The target is an anaerobic benzoate catabolism transcriptional regulator from Actinomycetota, and the sequence used may be just one domain of it. The binder is an antibody Fv, numbered sequentially along each chain.

Target: MSGNADREYVIRGPQSFGMALREFRLRRGLTQAELAKTSGLHRSYLSELERGSTTDAVRYLVLACRALDLEIVLRPREGARKNGA

Starting design: VH: DVQLQESGPSLVKPSQTLSLTCSVTGDSITRGAWSWIRKFPGNRLEYMGYVRYDGSAVYNPSLKSRISITRDTSKNQYYLDLNSVTTEDTATYYCANKIGEYWGQGTLVTVSA VL: DIVLTQSPATLSVTPGNSVSLSCRASQSVDKVLHWYQQKSHESPRLLIKFASQLESGIPSRFSGSGSGTDFTLSINSVETEDFGMYFCQQLETAVVTFGGGTKLEIK

Co-folded model of the target and the binder:
Amino acid sequence: MSGNADREYVIRGPQSFGMALREFRLRRGLTQAELAKTSGLHRSYLSELERGSTTDAVRYLVLACRALDLEIVLRPREGARKNGA
Amino acid sequence: DVQLQESGPSLVKPSQTLSLTCSVTGDSITRGAWSWIRKFPGNRLEYMGYVRYDGSAVYNPSLKSRISITRDTSKNQYYLDLNSVTTEDTATYYCANKIGEYWGQGTLVTVSA
Amino acid sequence: DIVLTQSPATLSVTPGNSVSLSCRASQSVDKVLHWYQQKSHESPRLLIKFASQLESGIPSRFSGSGSGTDFTLSINSVETEDFGMYFCQQLETAVVTFGGGTKLEIK
Repeated sequence: MSGNADREYVIRGPQSFGMALREFRLRRGLTQAELAKTSGLHRSYLSELERGSTTDAVRYLVLACRALDLEIVLRPREGARKNGA
Repeated sequence: DVQLQESGPSLVKPSQTLSLTCSVTGDSITRGAWSWIRKFPGNRLEYMGYVRYDGSAVYNPSLKSRISITRDTSKNQYYLDLNSVTTEDTATYYCANKIGEYWGQGTLVTVSA
Repeated sequence: DIVLTQSPATLSVTPGNSVSLSCRASQSVDKVLHWYQQKSHESPRLLIKFASQLESGIPSRFSGSGSGTDFTLSINSVETEDFGMYFCQQLETAVVTFGGGTKLEIK
């Protein structure tokens, strides 16, 4: 498997989106409360996102993309700034 | 192929500071969180703490007055400093990424007069 | 801190038999619980992520289940290379903790 920061996750629906979000959060060393604070999301909503139990928006995006022969991928942004660089 | 390797002394005297280095290859330490874990005689594991992607650290409360975990991003290394050691700090020390996918081989540190 | 209690402390088994190892958390950790194997003179080896996700390269005879406070690692038809220590770990809270371990040994 590749390193911590270079993983790509193909999003197949709300569950895979939530699992990917949780894994990227944990890889950075963050709790849900910490991510909620910096993202401006309510912690309970973030918890629902990670569990795949929020609105159908992610499911609808995946369905629309699939009909166009596209896929949605989560990956770390390229060129993320290093501390002190 | 991420690799981690611990380095530092194998013998430390009581009351001194135990200082270890973890050298990471195959990934940038700025992209993840990185841990120190130790195994005592008797096979008990203790999670000591970790440094986050942004350089801030989280420590086991039982160690908080004695422990420091820091990093040097230019060397792709992170460090453990444990102050005021006693014989009860004798253990095998491991570095690992926080998720637990990659571990160093471990280094035995004995605290003895 | 979340306390993880593993039972039994030692489990003796004849190769070919199946076993289950228990990990109980003092409060909910959702599914954020990992399982590790550690053989003598080796580093810990990640077996299961997030309660039930088998890590790449781990034999399919290993499986994990549970959510909240009760978790189980199952080994179907134990092989001789499976003997060693097994640890659970929770990562739900900022302070990460391990269970006390279960020693799997030959009967």

The starting site centers on the target's helical stretch from Met19 to Arg28, which is rich in arginine. It extends to the loop from Gly29 to Thr31, nearby Glu34 and the target's N-terminus. All structures and binding outcomes here come from computation, and none has been measured.

Step 1 is heavy-chain D27Y + light-chain A94F. The predicted effect is that binding gets neither stronger nor weaker. Heavy-chain Asp27 lies against target Gly3 and hydrogen-bonds to the Asn4 backbone, whereas tyrosine rests on Ala5. Light-chain Phe94 reaches target Thr31, which alanine only grazes, but packing on target Gly29 is lost. These changes may cancel, and the starting design remains the working design.

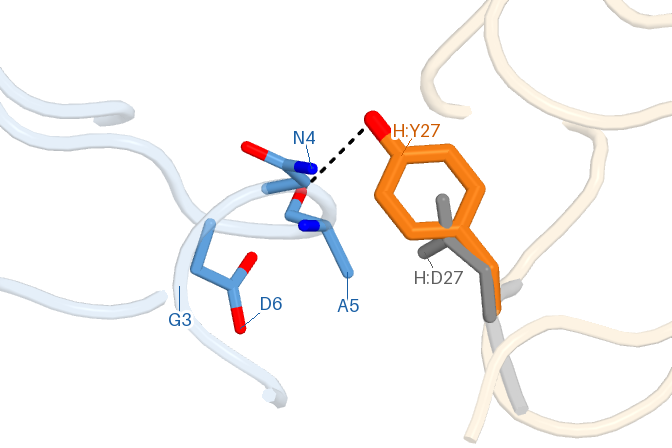
Heavy-chain D27Y near target Gly3 to Asp6, with the old side chain gray, the new one orange and target residues blue. Only one of the repeated predictions is pictured each time, with dashes for its possible hydrogen bonds; a bond that most other predictions lack is treated as absent in the text.

Step 2 is heavy-chain Y53W + light-chain A94R. Predicted recognition of the target equals that of the working design. Heavy-chain Tyr53 covers target Arg28 and Leu30, while the larger tryptophan keeps only Arg28. Light-chain Arg94 settles against target Thr31. The added bulk brings no net benefit, and neither edit is kept.

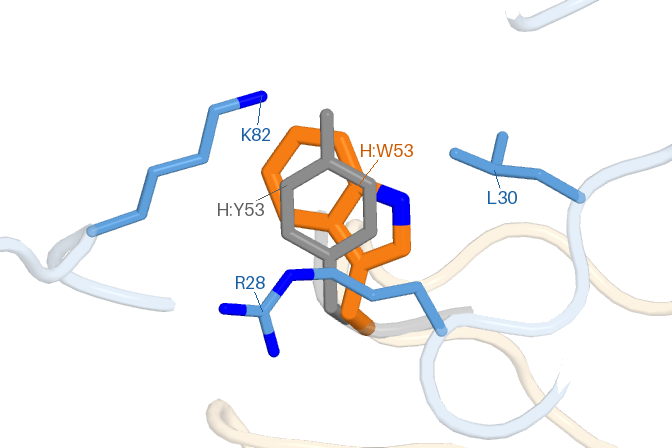
Heavy-chain Y53W with target Arg28, Leu30 and Lys82.

Step 3, heavy-chain Y53F + light-chain E55K, gives parity with the working design in modelled binding. Heavy-chain Phe53 still covers target Arg28 and Leu30, suggesting that the tyrosine hydroxyl is dispensable. Light-chain position 55 makes no lasting target contact with either charge. The pose shifts, and the edits are set aside.

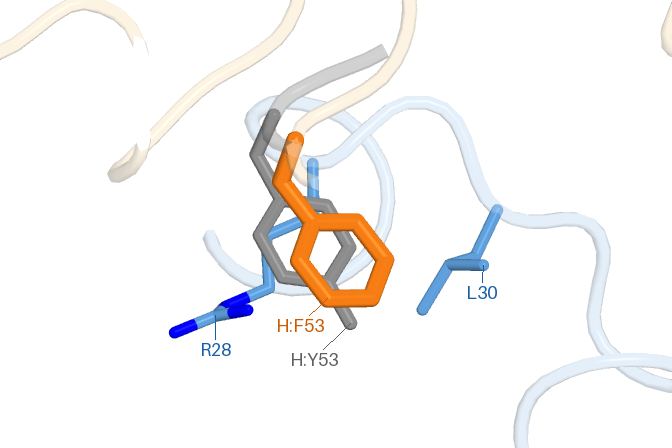
Heavy-chain Y53F with target Arg28 and Leu30.

Step 4 is heavy-chain A33F + Y53F. In silico, affinity falls far below that of the working design. The variant cannot be placed reliably on the target and is dropped. Since Y53F is tolerated in step 3, suspicion falls on A33F. Heavy-chain Ala33 makes a backbone-to-backbone hydrogen bond with target Arg27, and such a close approach may leave no room for a ring.

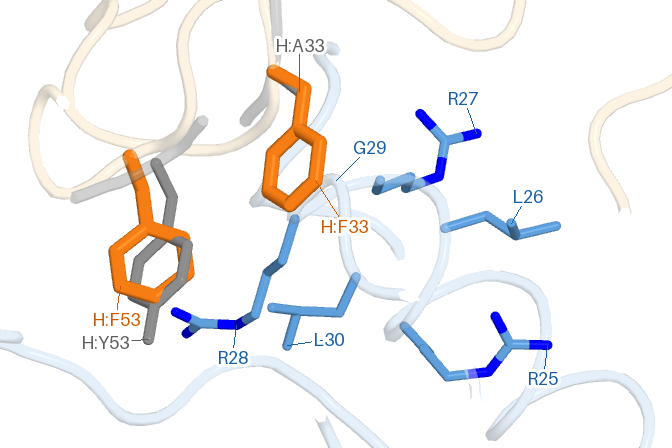
Heavy-chain A33F + Y53F laid onto the earlier pose, with target Arg25 to Leu30.

Step 5 is heavy-chain Y102F + light-chain F50Y. Binding is expected to stay about the same. Heavy-chain Tyr102 hydrogen-bonds to the backbone of target Met1 and Ser2, and phenylalanine gives this up. Light-chain position 50 lies across target Arg22, Glu23 and Leu26 with either ring. The bonds to the target's N-terminus therefore seem to be worth little. The working design is unchanged.

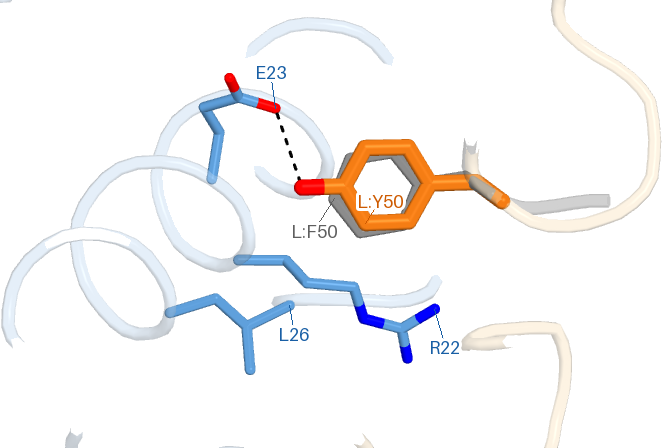
Light-chain F50Y with target Arg22, Glu23 and Leu26.

Step 6 is heavy-chain Y50Q + Y102S. Predicted recognition is far poorer than in the working design. The edits remove the heavy-chain Tyr50 ring from target Gly29 and the Tyr102 bonds from the target's N-terminus, and no dependable pose emerges. Step 5 tolerates losing those bonds, so Y50Q is a plausible cause, though serine at 102 may do its own harm. Both are discarded.

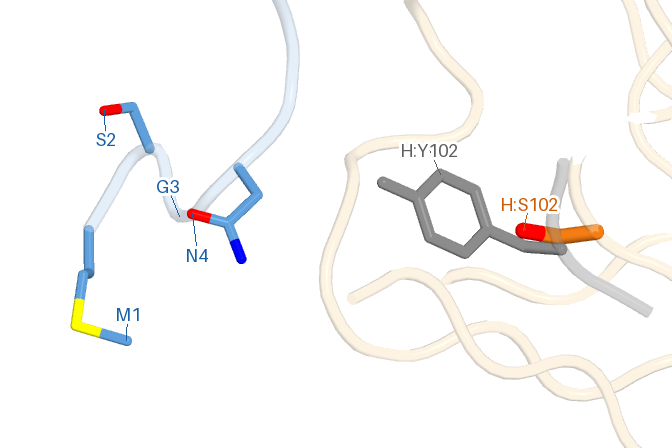
Heavy-chain Y102S with target Met1 to Asn4.

Step 7, heavy-chain G32Y + E101D, gives a gain over the working design in modelled binding. Heavy-chain Gly32 only brushes target Asn4 and Arg27, whereas tyrosine packs against Arg27, whose long side chain suits an aromatic partner. The shorter heavy-chain Asp101 keeps the salt bridges to target Arg7 and Arg27 and, in this pose, avoids the like charge of Glu23. Either change could help, and both enter the working design.

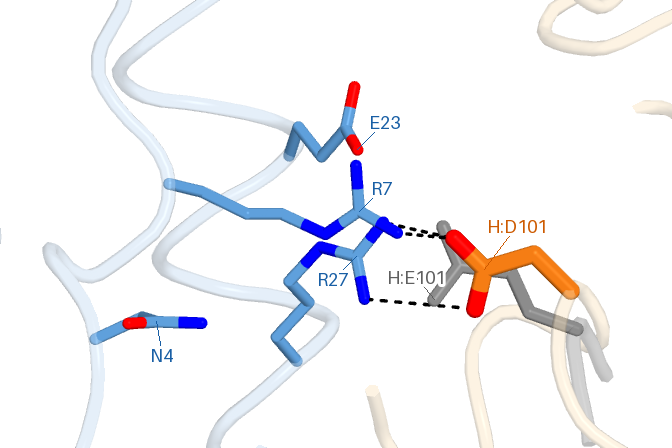
Heavy-chain E101D with target Asn4, Arg7, Glu23 and Arg27.

Step 8 is heavy-chain Y53S + light-chain D30S. Computed affinity declines relative to the working design. Heavy-chain Ser53 keeps contact with target Arg28 and adds a hydrogen bond to its backbone, but no longer reaches Leu30. Light-chain Ser30 forfeits the aspartate's salt bridge to target Arg22. The new bond apparently cannot repay these losses, and the edits are dropped.

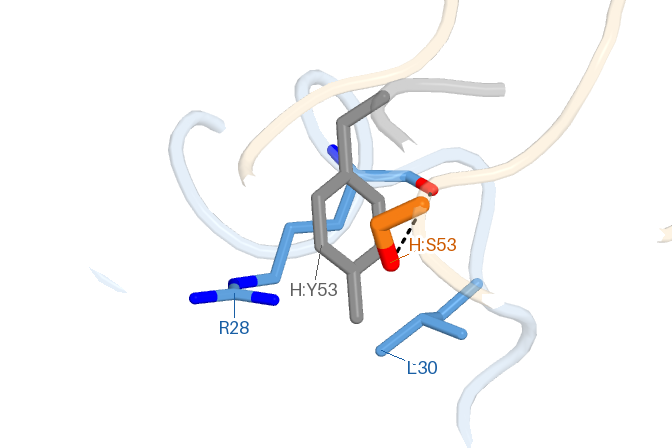
Heavy-chain Y53S with target Arg28 and Leu30.

Step 9 is heavy-chain Y32K + A33V. The predicted effect is much weaker binding. No reliable pose is found, so the reasons are inferred from the old contacts. Lysine puts a positive charge where heavy-chain Tyr32 meets target Arg27, and branched valine may crowd the backbone bond from heavy-chain Ala33 to the same arginine. Neither is kept.

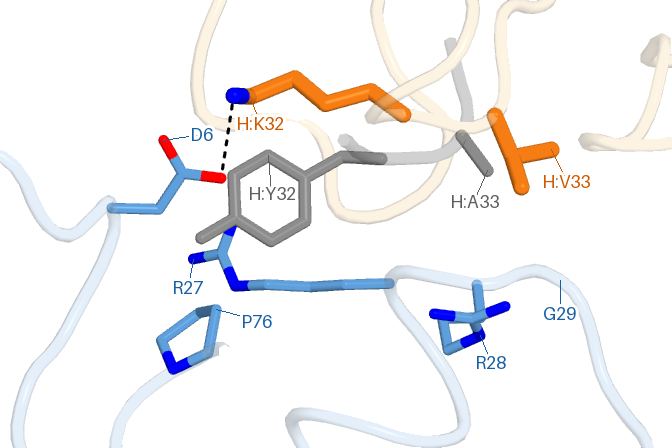
Heavy-chain Y32K + A33V with target Asp6, Arg27, Arg28, Gly29 and Pro76.

Step 10 is heavy-chain Y53N + light-chain K49Q. Modelled recognition is much poorer than in the working design. Asparagine removes the ring lying over target Arg28 and Leu30. Glutamine cannot form the salt bridge from light-chain Lys49 to target Glu23, although it also removes a like charge near Arg27. The variant has no trustworthy pose to separate these effects, and it is set aside.

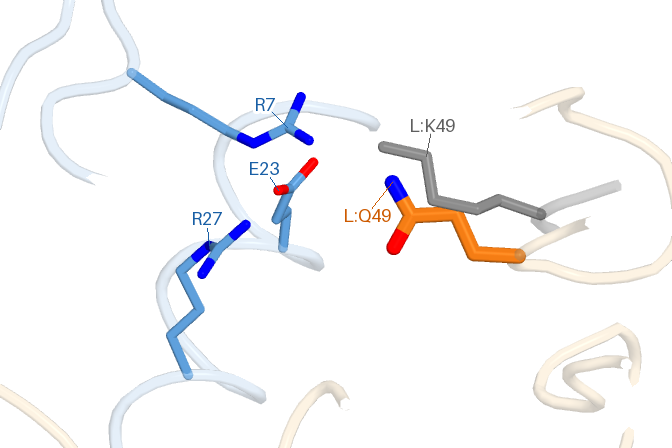
Light-chain K49Q with target Arg7, Glu23 and Arg27.

Step 11, heavy-chain D27N + A33V, gives a large loss in predicted binding. Its placement on the target is uncertain, and it is discarded. Heavy-chain Asp27 has no stable target contact in the current working design, which points toward A33V. Every variant that enlarges heavy-chain Ala33 has fared very poorly, consistent with tight space beside target Arg27, though each carries a second edit.

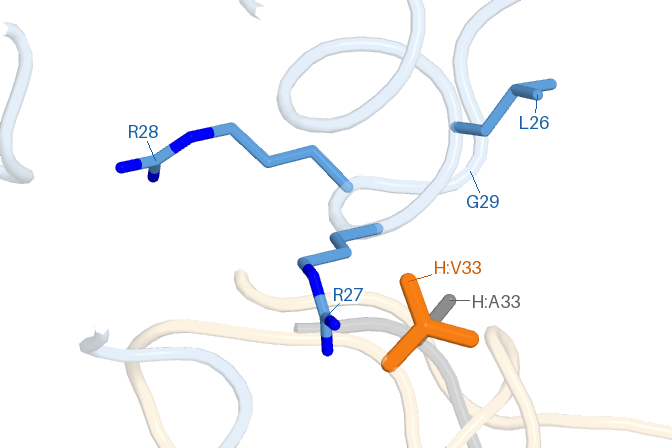
Heavy-chain A33V with target Leu26 to Gly29.

Step 12 is light-chain K31D + L91G. In silico, affinity drops below that of the working design. Light-chain Asp31 gains a salt bridge to target Arg22, but light-chain Asp30 and Val32 lose their hold on it, so the arginine merely changes partners. Glycine removes the faint contact of light-chain Leu91 with target Leu26 and may loosen the loop. Heavy-chain Asp101 also loses target Arg7. Neither edit is kept.

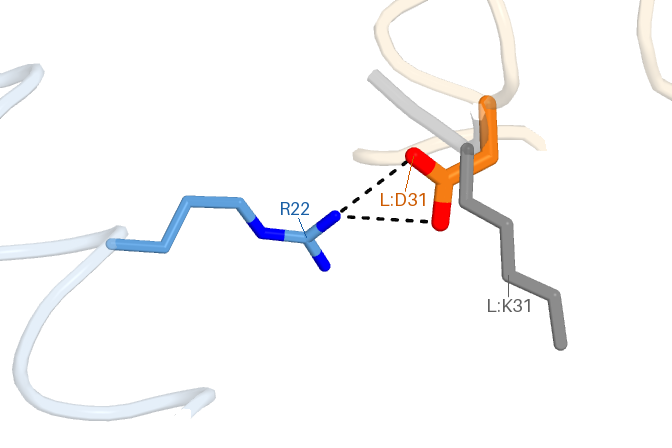
Light-chain K31D with target Arg22.

Step 13 is heavy-chain R31F + light-chain A94R. Binding is expected to get stronger. Heavy-chain Arg31 gives up a salt bridge to target Asp6, and phenylalanine only skims Arg28. Light-chain Arg94 rests on target Thr31, and heavy-chain Asp27 regains Gly3 and Asn4. Removing a positive charge near the target's arginines may help, but the contacts do not clearly explain the gain. Both edits join the working design.

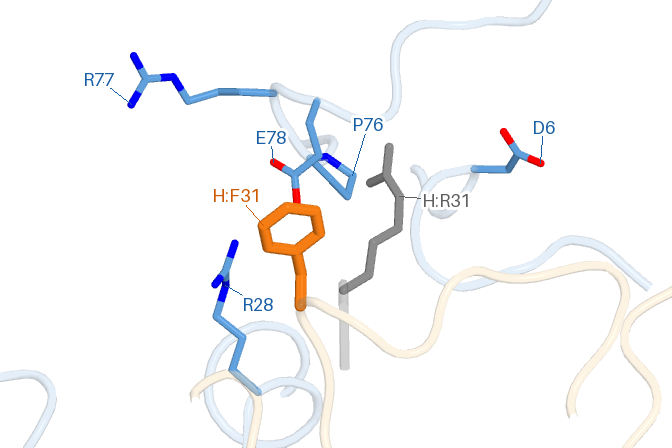
Heavy-chain R31F with target Asp6, Arg28, Pro76, Arg77 and Glu78.

Step 14 is heavy-chain Y32L + light-chain Q53D. Predicted recognition is poorer than in the working design. Heavy-chain Leu32 still touches target Asn4 and Arg27, but lacks a flat aromatic face. Light-chain Asp53 largely withdraws from target Met19, a nonpolar partner ill suited to a charge. Light-chain Arg94 gains a salt bridge to target Glu34, while hydrogen bonds to Asn4 and Arg7 disappear. The edits are dropped.

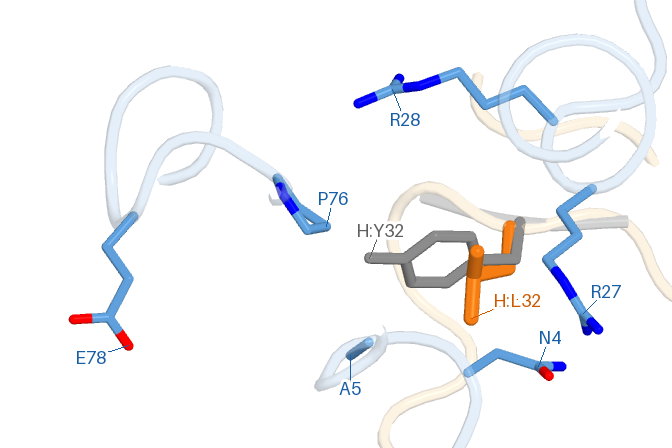
Heavy-chain Y32L with target Asn4, Ala5, Arg27, Arg28, Pro76 and Glu78.

Step 15, heavy-chain Y32F + K98A, leaves modelled binding level with the working design. Heavy-chain Phe32 keeps target Asn4 and Arg27 and adds Ala5, suggesting that the ring matters more than the hydroxyl. Heavy-chain Lys98 only grazes target Leu26 and Gly29, so alanine has little contact to lose. The working design stays as it is.

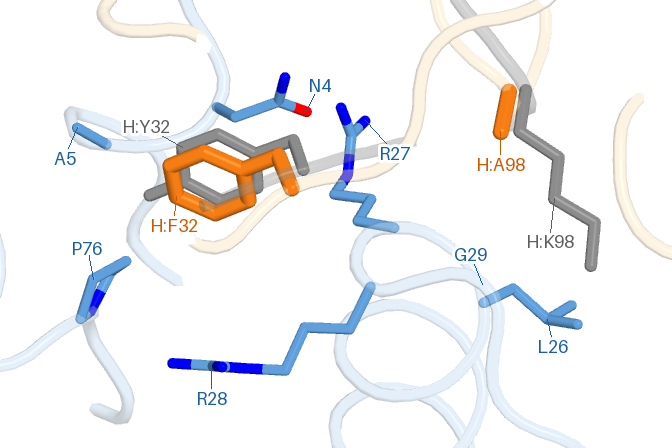
Heavy-chain Y32F + K98A with target Asn4, Ala5, Leu26 to Gly29 and Pro76.

Step 16 is heavy-chain R52W + Y102S. Computed affinity declines sharply, and the variant lacks a credible pose. Heavy-chain Arg52 lies against target Gly29 and forms a salt bridge with Glu34, which tryptophan cannot replace. Heavy-chain Tyr102 now touches target Met1, Ser2, Gly3 and Arg7. Because Y102S also features in step 6, the loss cannot be pinned on R52W alone. Both are discarded.

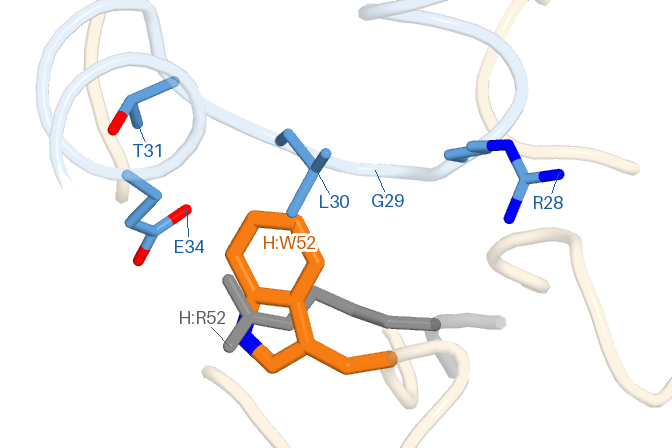
Heavy-chain R52W with target Arg28 to Thr31 and Glu34.

Step 17 is heavy-chain D27Y + Y32R. The expected effect is weaker binding. Both new side chains turn to target Asp6, tyrosine with a hydrogen bond and arginine with a salt bridge. In exchange, heavy-chain position 27 leaves target Gly3 and Asn4, and position 32 leaves Asn4 and Arg27. Asp6 appears to be a poor substitute for these partners, and neither edit is kept.

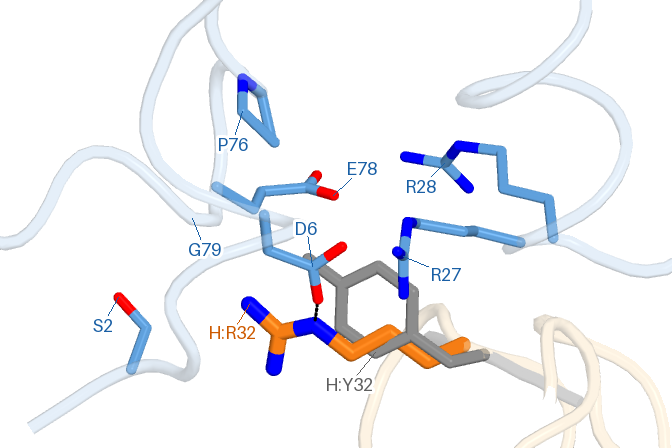
Heavy-chain Y32R with target Ser2, Asp6, Arg27, Arg28, Pro76, Glu78 and Gly79.

Step 18 is heavy-chain S28T + Y102N. Predicted recognition improves over the working design. Heavy-chain Thr28 hydrogen-bonds to the backbone of target Arg81, where serine has no lasting contact. Heavy-chain Asn102 and Asp27 let go of the target's N-terminal tail, and heavy-chain Phe31 now nestles against target Phe24, Arg28 and Pro76. This largely nonpolar packing may outweigh the lost bonds, though neither edit is isolated. Both are kept.

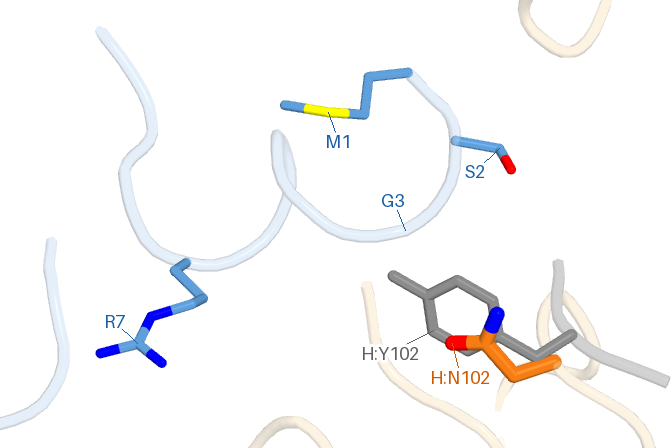
Heavy-chain Y102N with target Met1, Ser2, Gly3 and Arg7.

The step 18 design is the best overall, carrying heavy-chain S28T + R31F + G32Y + E101D + Y102N and light-chain A94R. Its predicted binding is far better than that of the starting design, and its modelled interface is moderately confident.

Final design: VH: DVQLQESGPSLVKPSQTLSLTCSVTGDTITFYAWSWIRKFPGNRLEYMGYVRYDGSAVYNPSLKSRISITRDTSKNQYYLDLNSVTTEDTATYYCANKIGDNWGQGTLVTVSA VL: DIVLTQSPATLSVTPGNSVSLSCRASQSVDKVLHWYQQKSHESPRLLIKFASQLESGIPSRFSGSGSGTDFTLSINSVETEDFGMYFCQQLETRVVTFGGGTKLEIK

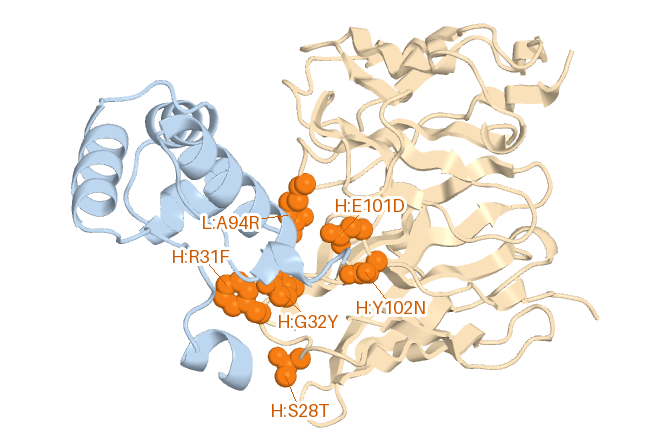
The whole final complex, with the target pale blue, the binder pale orange and side chains that differ from the start as orange spheres.

The predictions favor a binder that grips target Leu26 to Leu30 with aromatic rings and backbone hydrogen bonds. On the heavy chain, that means phenylalanine at 31 against target Phe24, Arg28 and Pro76, a ring at 32 on Arg27, a small alanine at 33, and a ring at 53 over Arg28 and Leu30. Heavy-chain Tyr50 covers target Gly29 and Ile99 covers Leu26 and Arg27, while a light-chain ring at 50 spans Arg22, Glu23 and Leu26.

Matched charges surround this core. Heavy-chain Asp101 pairs with target Arg27, heavy-chain Asp27 with Arg7 and Arg81, light-chain Lys49 with Glu23, and both heavy-chain Arg52 and light-chain Arg94 with Glu34. Heavy-chain Thr28 reaches the backbone of target Arg81, and contacts with the target's first few residues appear expendable.

With the caveat that every edit is tested in a pair, the predictions argue against enlarging heavy-chain Ala33, putting a positive or aliphatic side chain at heavy-chain 32, or putting a small polar one at heavy-chain 53. They also discourage replacing heavy-chain Tyr50, heavy-chain Arg52 or light-chain Lys49, and trading established packing for a new salt bridge.